User: The target is a DUF3846 domain-containing protein from Lachnospiraceae.

Target sequence: MKQEKIQAYLLRVNKLSGVVYKGYLAEVDNILEAEQRYVNYDEPHGLIAVVSITDKIDVICNDEGKLKNFPMNRFFVDDDGGVWDLLVGNAMCVRHNKDGEFTSILPEDIPVIEKHLVPIYPQGLIDYDESEERL

Starting nanobody, numbered sequentially: QVQLVETGGGLVQPGGSLRLSCTASGFDEDYNVVTWYRQAPGKQRELVAVIIVATDETNYTDSVRGRFTISRDNTKNMVYLQMNSLKPEDTAVYYCNVNGESSWGQGTQVTVSS

Computed backbone of the complex, before any changes:
């Protein structure tokens, strides 16, 4: 079966500095490779969690990030503004189809993602230098 | 309008301890998240600690992990930040925040002199 590239919305936090970046779209060639290189910070055998924020949008993150003390990134927020969990470490936001396959984030999804995944800093997120992107 | 009051700051020697307190008045709904931020002169506010009220889950920025403890007292509607092994780089005004609101209190000054 042919692997297709997808657009993911990336929520990056630097593991060493704890710097939290603005979200950005990036092309992902291989989801499994991106999970290890990006979500798990190149740590071998990292476990992945998939957390739904809407009926269409999933967040791919490290399943053990809190145990591994990954830096805080975003608050998970419900439709009423209630915080229900904390996202730590890097995350990839993707859509899924009816067969459970991951598909591309669309431009109209970005405001929805930003509503449900609120930065831990009230202001002052910085842009990520995409020259270091290796997904 | 929610009124946040931070107390417990002061001047302390390196290696010392302080306990900060946060109270909120005028707030009619349960808090679901309480955070401590700090701001040193000329720098942006940074997150220090968080407690998610529903689960009592806590987390910390790496620079304070193992030294600071966030906790709450349900009977008094208070949130605390216990700060141990203080370093000069912890010098800042400390602010609490509830539910990510844009309303801030006056903060409480912590000064760690070398």
């Amino acid at each position: 079966m042919k692997q297709e590239k997808i657009q993911a919305y990336l929520l990056r936090v630097n593991k060493l500095s704890g710097v939290v970046y603005k979200g950005y779209l990036a092309e992902v060639d291989n989801i499994l490779e991106a999970e290890q290189r990006y979500v798990n910070y190149d740590e071998p055998h990292g476990l992945i969690a998939v957390v739904s924020i809407t009926d269409k949008i999933d967040v791919i993150c490290n399943d053990e990030g809190k145990l591994k003390n990954f830096p805080m990134n975003r608050f998970f927020v419900d439709d009423d503004g209630g915080v229900w969990d904390l996202l730590v470490g890097n995350a990839m936001c993707v859509r899924h189809n009816k067969d459970g396959e991951f598909t591309s984030i669309l431009p109209e999804d970005i405001p929805v993602i930003e509503k449900h995944l609120v930065p831990i800093y009230p202001q002052g997120l910085i842009d990520y230098d995409e020259s270091e992107e290796r997904l | 309008q929610v009124q946040l009051v931070e107390t417990g700051g002061g001047l302390v020697q390196p290696g010392g301890s302080l306990r900060l307190s946060c109270t909120a008045s005028g707030f009619d709904e349960d808090y679901n998240v309480v955070t401590w931020y700090r701001q040193a002169p000329g720098k942006q506010r940074e997150l220090v600690a968080v407690i998610i009220v529903a689960t009592d889950e806590t987390n910390y920025t790496d620079s304070v992990r193992g030294r600071f403890t966030i906790s709450r007292d349900n009977t008094k509607n208070m949130v605390y930040l216990q700060m141990n092994s203080l370093k000069p780089e912890d010098t800042a005004v400390y602010y609490c925040n509830v539910n990510g609101e844009s309303s801030w209190g006056q903060g409480t000054q912590v000064t760690v002199s070398s």

Advisor: Every structure and binding outcome here comes from computation rather than experiment.

User: Does changing the binder's Glu57 to Arg favour or disfavour binding?

Advisor: It strongly disfavours predicted binding. Glu57, in CDR2, forms a salt bridge with target Lys66, despite lying near target Asp85. Arginine yields no reliable pose, plausibly because it turns that attraction into repulsion. The starting design remains the baseline.

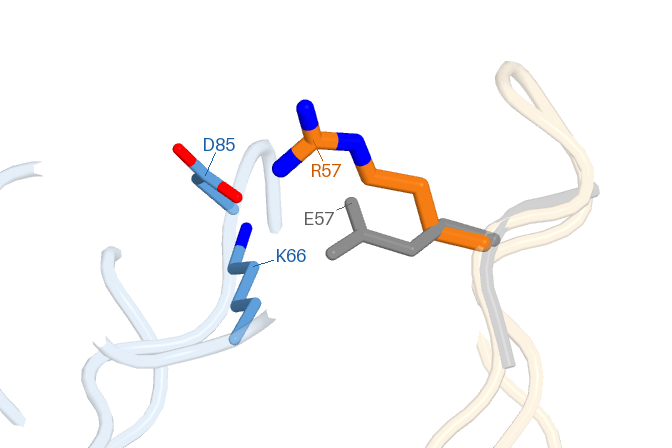
Glu57 to Arg is overlaid on the earlier pose, with the old side chain gray, the new one orange, and target Lys66 and Asp85 blue. Dashes in these pictures mark polar contacts in a single prediction; the text counts only contacts that most of the models share.

User: Does Ala54 to Lys leave binding better or worse than the baseline?

Advisor: Better, as modelled. This CDR2 alanine has no stable contact, while lysine grazes target Val83 and Trp84, and binder Asn32 gains a hydrogen bond to the target's Gly81 backbone. The benefit may be partly indirect. Lys54 joins the baseline.

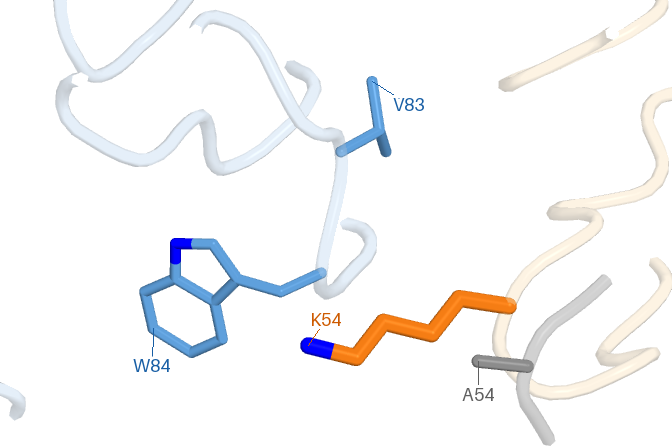
Ala54 to Lys is shown with target Val83 and Trp84.

User: Is Lys54 to Leu beneficial, detrimental or neutral?

Advisor: Detrimental, by prediction. Leucine loses the light contact with target Val83 and Trp84, and binder Asn32 loses its bond to target Gly81. A more hydrophobic side chain apparently finds nothing to grip, so Lys54 stays.

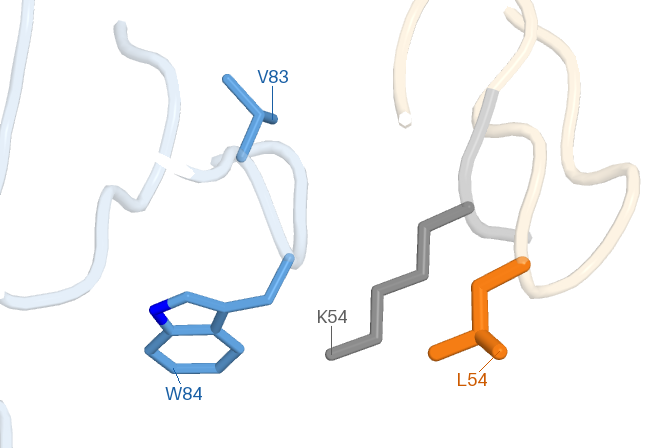
Lys54 to Leu is shown with target Val83 and Trp84.

User: Does Lys54 to Thr improve recognition of the target?

Advisor: No, predicted recognition worsens. Threonine makes no lasting contact, perhaps lacking lysine's reach. Binder Asn32 loses its hydrogen bonds to target Gly81 and Val83, and binder Leu47 its backbone bond to target Tyr121. A new backbone bond from binder Arg45 to target Gln123 apparently cannot compensate.

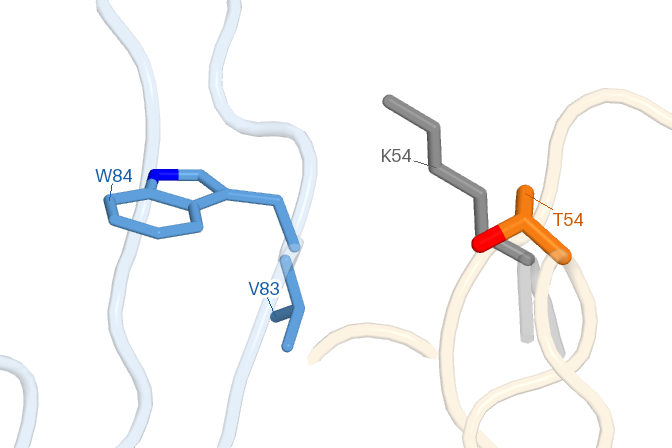
Lys54 to Thr is shown with target Val83 and Trp84.

User: Would Asn32 to Val be a step forward or backward?

Advisor: Backward, with weaker binding expected. Asn32, in CDR1, rests against target Gly82 and Val83 and hydrogen-bonds to the target backbone at Gly81 and Val83. Valine keeps none of this, suggesting that this stretch of backbone suits a polar neighbour.

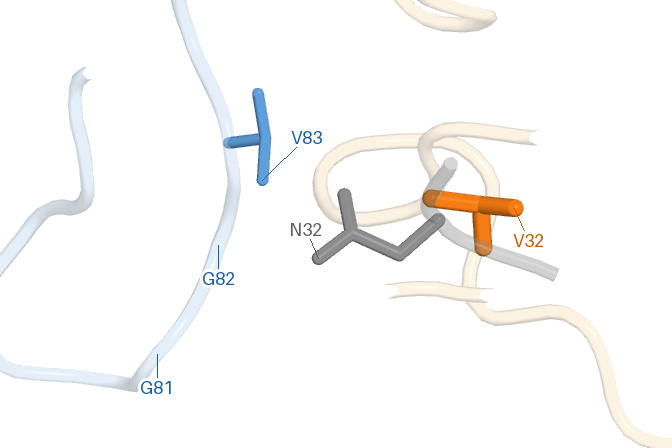
Asn32 to Val appears beside target Gly81, Gly82 and Val83.

User: What is the verdict on Val50 to Arg with Glu57 to Tyr?

Advisor: Very unfavourable; predicted binding drops sharply, and no dependable pose emerges. Val50, in CDR2, touches target Met72 and Phe75, a greasy surface likely to resist a charge, while tyrosine cannot reproduce the salt bridge to target Lys66. Either substitution could be responsible, and neither is kept.

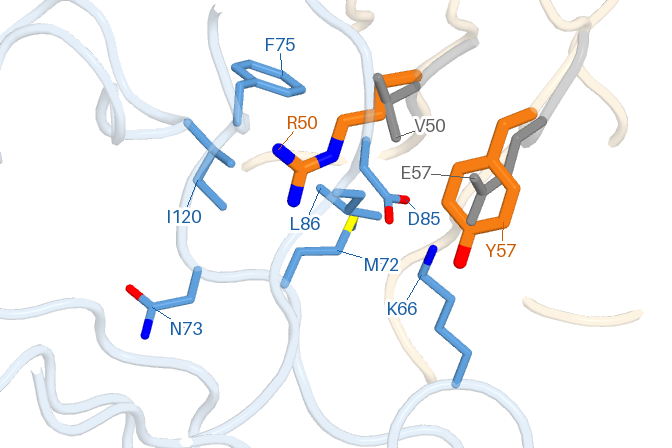
Val50 to Arg and Glu57 to Tyr are overlaid on the earlier pose, near target Lys66, Met72, Phe75 and Asp85.

User: Does Asn32 to His with Thr55 to Arg favour or disfavour binding?

Advisor: The pair favours predicted binding. His32 keeps the contacts with target Gly82 and Val83, though not the Gly81 bond. In CDR2, Thr55 only brushes target Trp84, whereas arginine lies against it and forms a salt bridge with target Asp85, despite the target's nearby Lys66.

The binder's framework contacts also move from target Tyr121 toward Pro122 and Gln123. The salt bridge may help, but neither substitution is tried alone. Both enter the baseline.

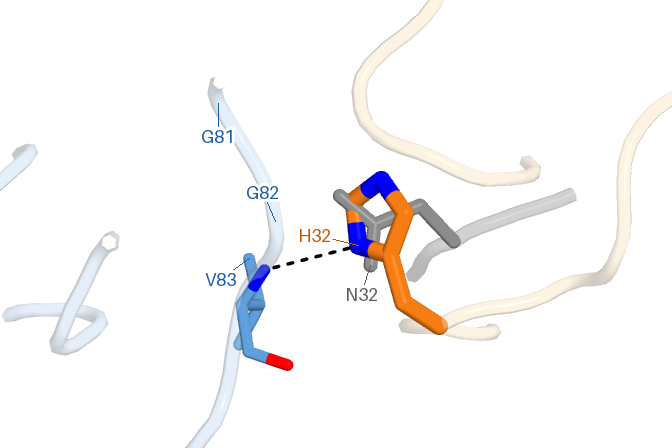
Asn32 to His appears beside target Gly81, Gly82 and Val83.

User: Does Val33 to Trp leave binding better or worse?

Advisor: Far worse, in the prediction. Val33, in CDR1, sits against target Phe75 and Val83. Tryptophan instead meets target Gly82 and Val83, and binder His32 loses its hold on both, although binder Thr35 picks up Phe75. The large ring probably crowds its neighbour out.

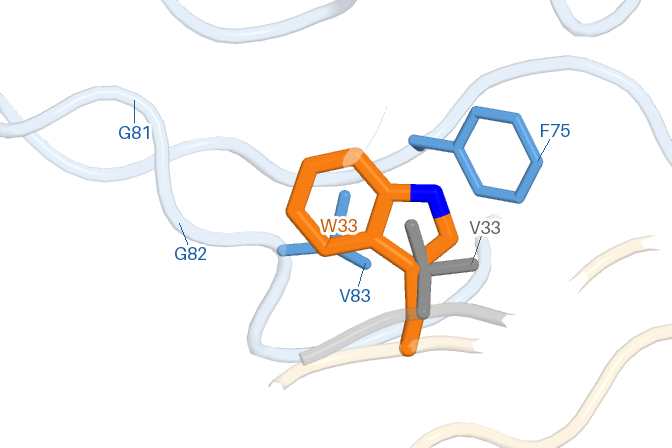
Val33 to Trp is drawn with target Phe75, Gly81, Gly82 and Val83.

User: Choose a label for Ile52 to Leu: beneficial, detrimental or neutral.

Advisor: Detrimental, as computed. Ile52, in CDR2, spans target Phe75, Val83, Trp84, Asp85 and Leu86, while leucine retains only the last two. Binder Lys54 and Arg55 also slip off target Trp84. The two side chains are the same size, so branching seems to matter.

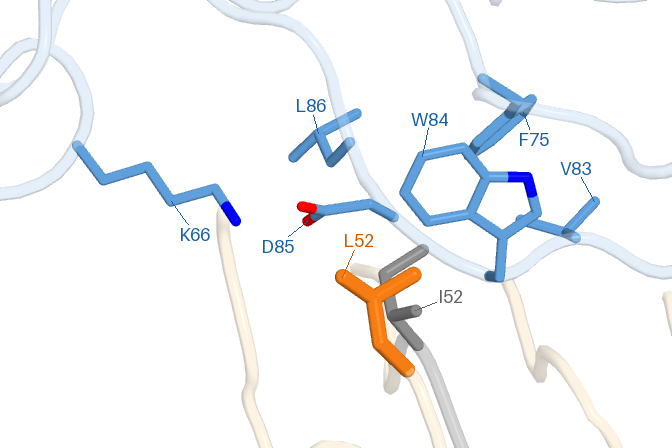
Ile52 to Leu is drawn with target Phe75, Val83, Trp84, Asp85 and Leu86.

User: Does Val33 to Ile with Glu57 to Ile improve recognition?

Advisor: No, modelled recognition worsens. Ile33 still touches target Phe75 and Val83, but Ile57 trades the salt bridge with target Lys66 for contact with target Asp85, and binder Ile52 leaves Phe75. The missing charge pair is a plausible cause, though this variant cannot separate the substitutions.

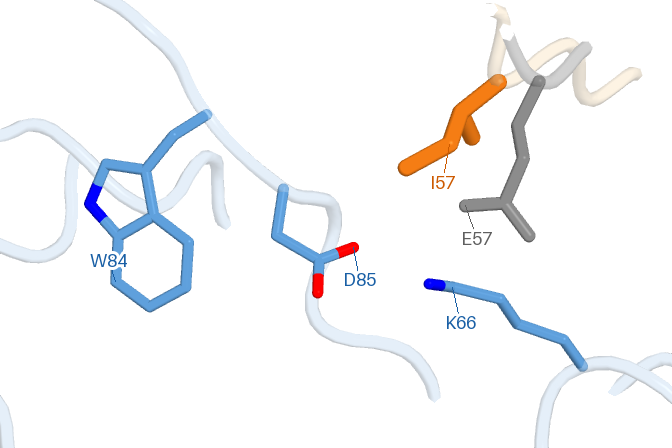
Glu57 to Ile is shown with target Lys66, Trp84 and Asp85.

User: Would Lys54 to Trp be a step forward or backward?

Advisor: A large step backward in predicted binding. Lysine's packing against target Trp84 gives way to a hydrogen bond with that residue's backbone, while binder His32 loses target Gly82 and Val83. Accommodating the ring may unsettle CDR1.

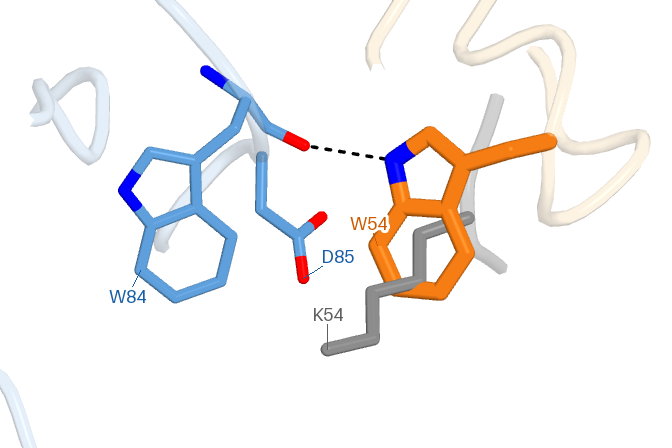
Lys54 to Trp is shown near target Trp84 and Asp85, with the old binder overlaid on the new pose.

User: What is the verdict on Gly100 to Leu?

Advisor: Favourable; predicted binding goes up. Gly100, in CDR3, has no consistent contact, whereas leucine reaches target Phe75 and Val83. Covering this hydrophobic patch seems to outweigh the contacts given up, those of binder Val50 with target Phe75 and of binder Ile52 with target Val83 and Trp84. Leu100 joins the baseline.

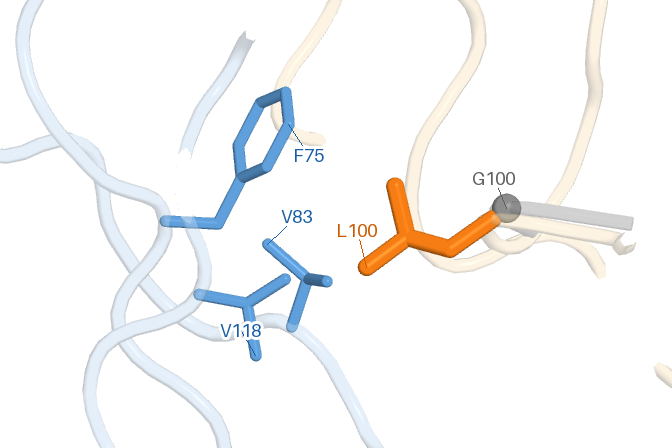
Gly100 to Leu appears beside target Phe75, Val83 and Val118.

User: Does Arg55 to Lys favour or disfavour binding?

Advisor: Neither; predicted binding is about equal. Both side chains lie near target Lys66 and form a salt bridge with target Asp85, so either positive group appears to serve. The baseline keeps Arg55.

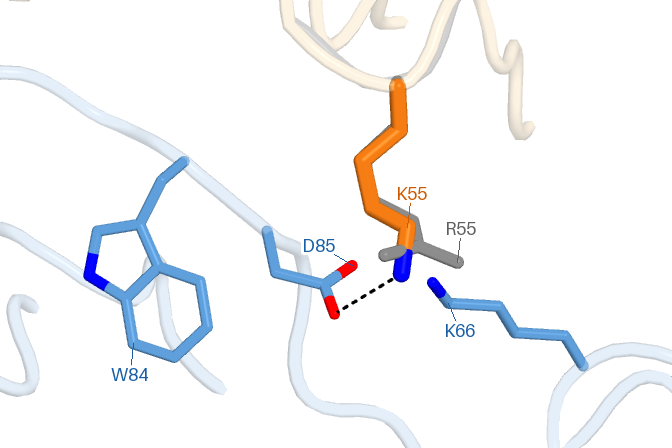
Arg55 to Lys is drawn with target Lys66, Trp84 and Asp85.

User: Does His32 to Lys leave binding better or worse?

Advisor: Neither; modelled binding looks much the same. Lysine only skims target Gly82 and Val83 and lacks histidine's bond to the Val83 backbone. The contacts do not explain the tie, which suggests that bond is dispensable. His32 stays.

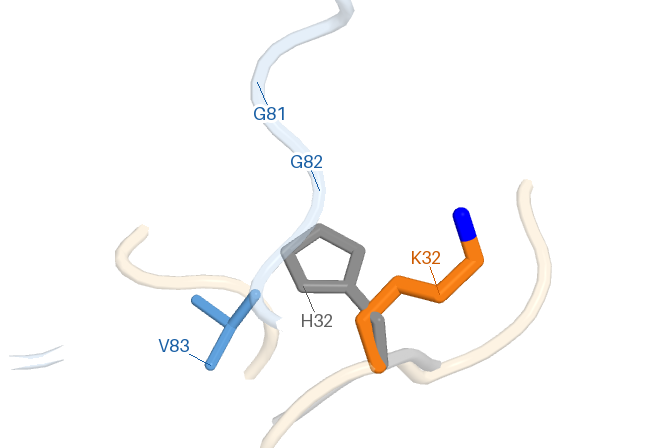
His32 to Lys appears beside target Gly81, Gly82 and Val83.

User: Is Asn59 to Gly beneficial, detrimental or neutral?

Advisor: Severely detrimental, by prediction. Asn59, in CDR2, nestles against target Met72 and Leu86. With glycine the binder docks differently, and this position only grazes target Met72, Ile120 and Tyr121. The asparagine may help set the binder's orientation.

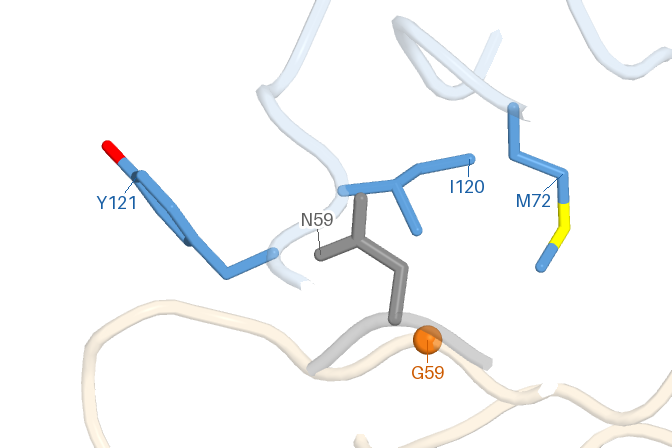
Asn59 to Gly is shown near target Met72, Ile120 and Tyr121, with the old binder overlaid on the new pose.

User: Does Ile52 to Phe improve recognition?

Advisor: No, recognition is expected to worsen. Phenylalanine keeps target Asp85 and Leu86 and adds Val83 and Trp84, but leaves Phe75. Binder Thr35 and Leu47 reach target Phe75 and binder Arg55 bonds to the target's Trp84 backbone, yet binder His32 loses its contacts. As with leucine, the shape seems to fit less well.

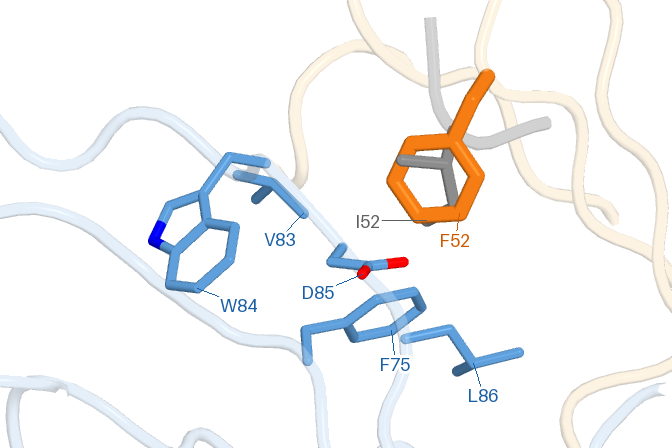
Ile52 to Phe is drawn with target Phe75, Val83, Trp84, Asp85 and Leu86.

User: Would Ile52 to Asp with Arg55 to Gln be a step forward or backward?

Advisor: Far backward in predicted binding, with no trustworthy pose. Aspartate would put a negative charge where isoleucine meets target Phe75, Leu86 and the already negative Asp85, while glutamine cannot keep the salt bridge to Asp85. Both may hurt, but their shares are unknown.

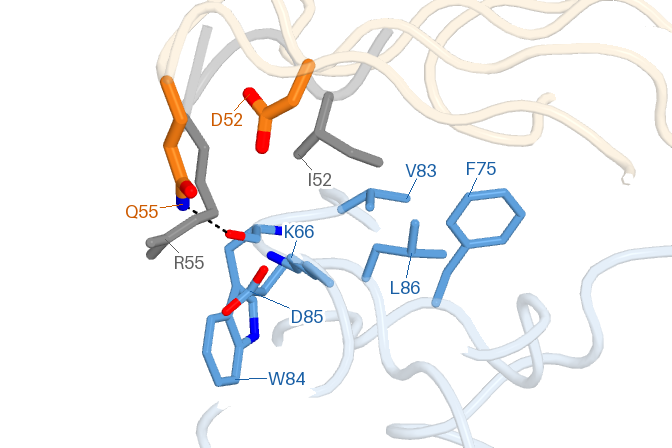
Ile52 to Asp and Arg55 to Gln are shown with target Lys66, Phe75, Asp85 and Leu86.

User: Which design comes out best?

Advisor: The baseline carrying Asn32 to His, Ala54 to Lys, Thr55 to Arg and Gly100 to Leu. It is predicted to bind far better than the start, with a confidently modelled interface.

Final sequence: QVQLVETGGGLVQPGGSLRLSCTASGFDEDYHVVTWYRQAPGKQRELVAVIIVKRDETNYTDSVRGRFTISRDNTKNMVYLQMNSLKPEDTAVYYCNVNLESSWGQGTQVTVSS

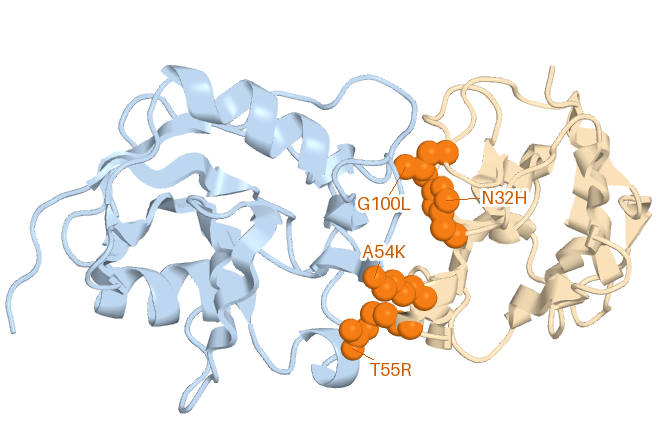
The whole final complex shows the target in pale blue, the binder in pale orange and the substituted side chains as orange spheres.

User: What does this target want from a binder?

Advisor: The predictions favour well-fitted aliphatic side chains over the target's Phe75, Val83 and Leu86 patch, supplied by binder Val33, Ile52 and Leu100. Beside it they favour complementary charges, with binder Glu57 facing target Lys66 and arginine or lysine at binder position 55 facing target Asp85.

They also favour binder Lys54 against target Trp84, binder Asn59 against target Met72 and Leu86, and a polar residue such as histidine or lysine at binder position 32. Framework residues Tyr37, Gln44, Arg45, Leu47 and Trp104 meet target Ile120, Pro122 and Gln123, though no variant tests them.

On the binder, the predictions argue against large aromatics at 33, 52 or 54, leucine at 52 or 54, threonine at 54, valine at 32, glycine at 59 and charge reversal at 57. Charges at 50 or 52 also look unwelcome, though that evidence comes only from paired substitutions.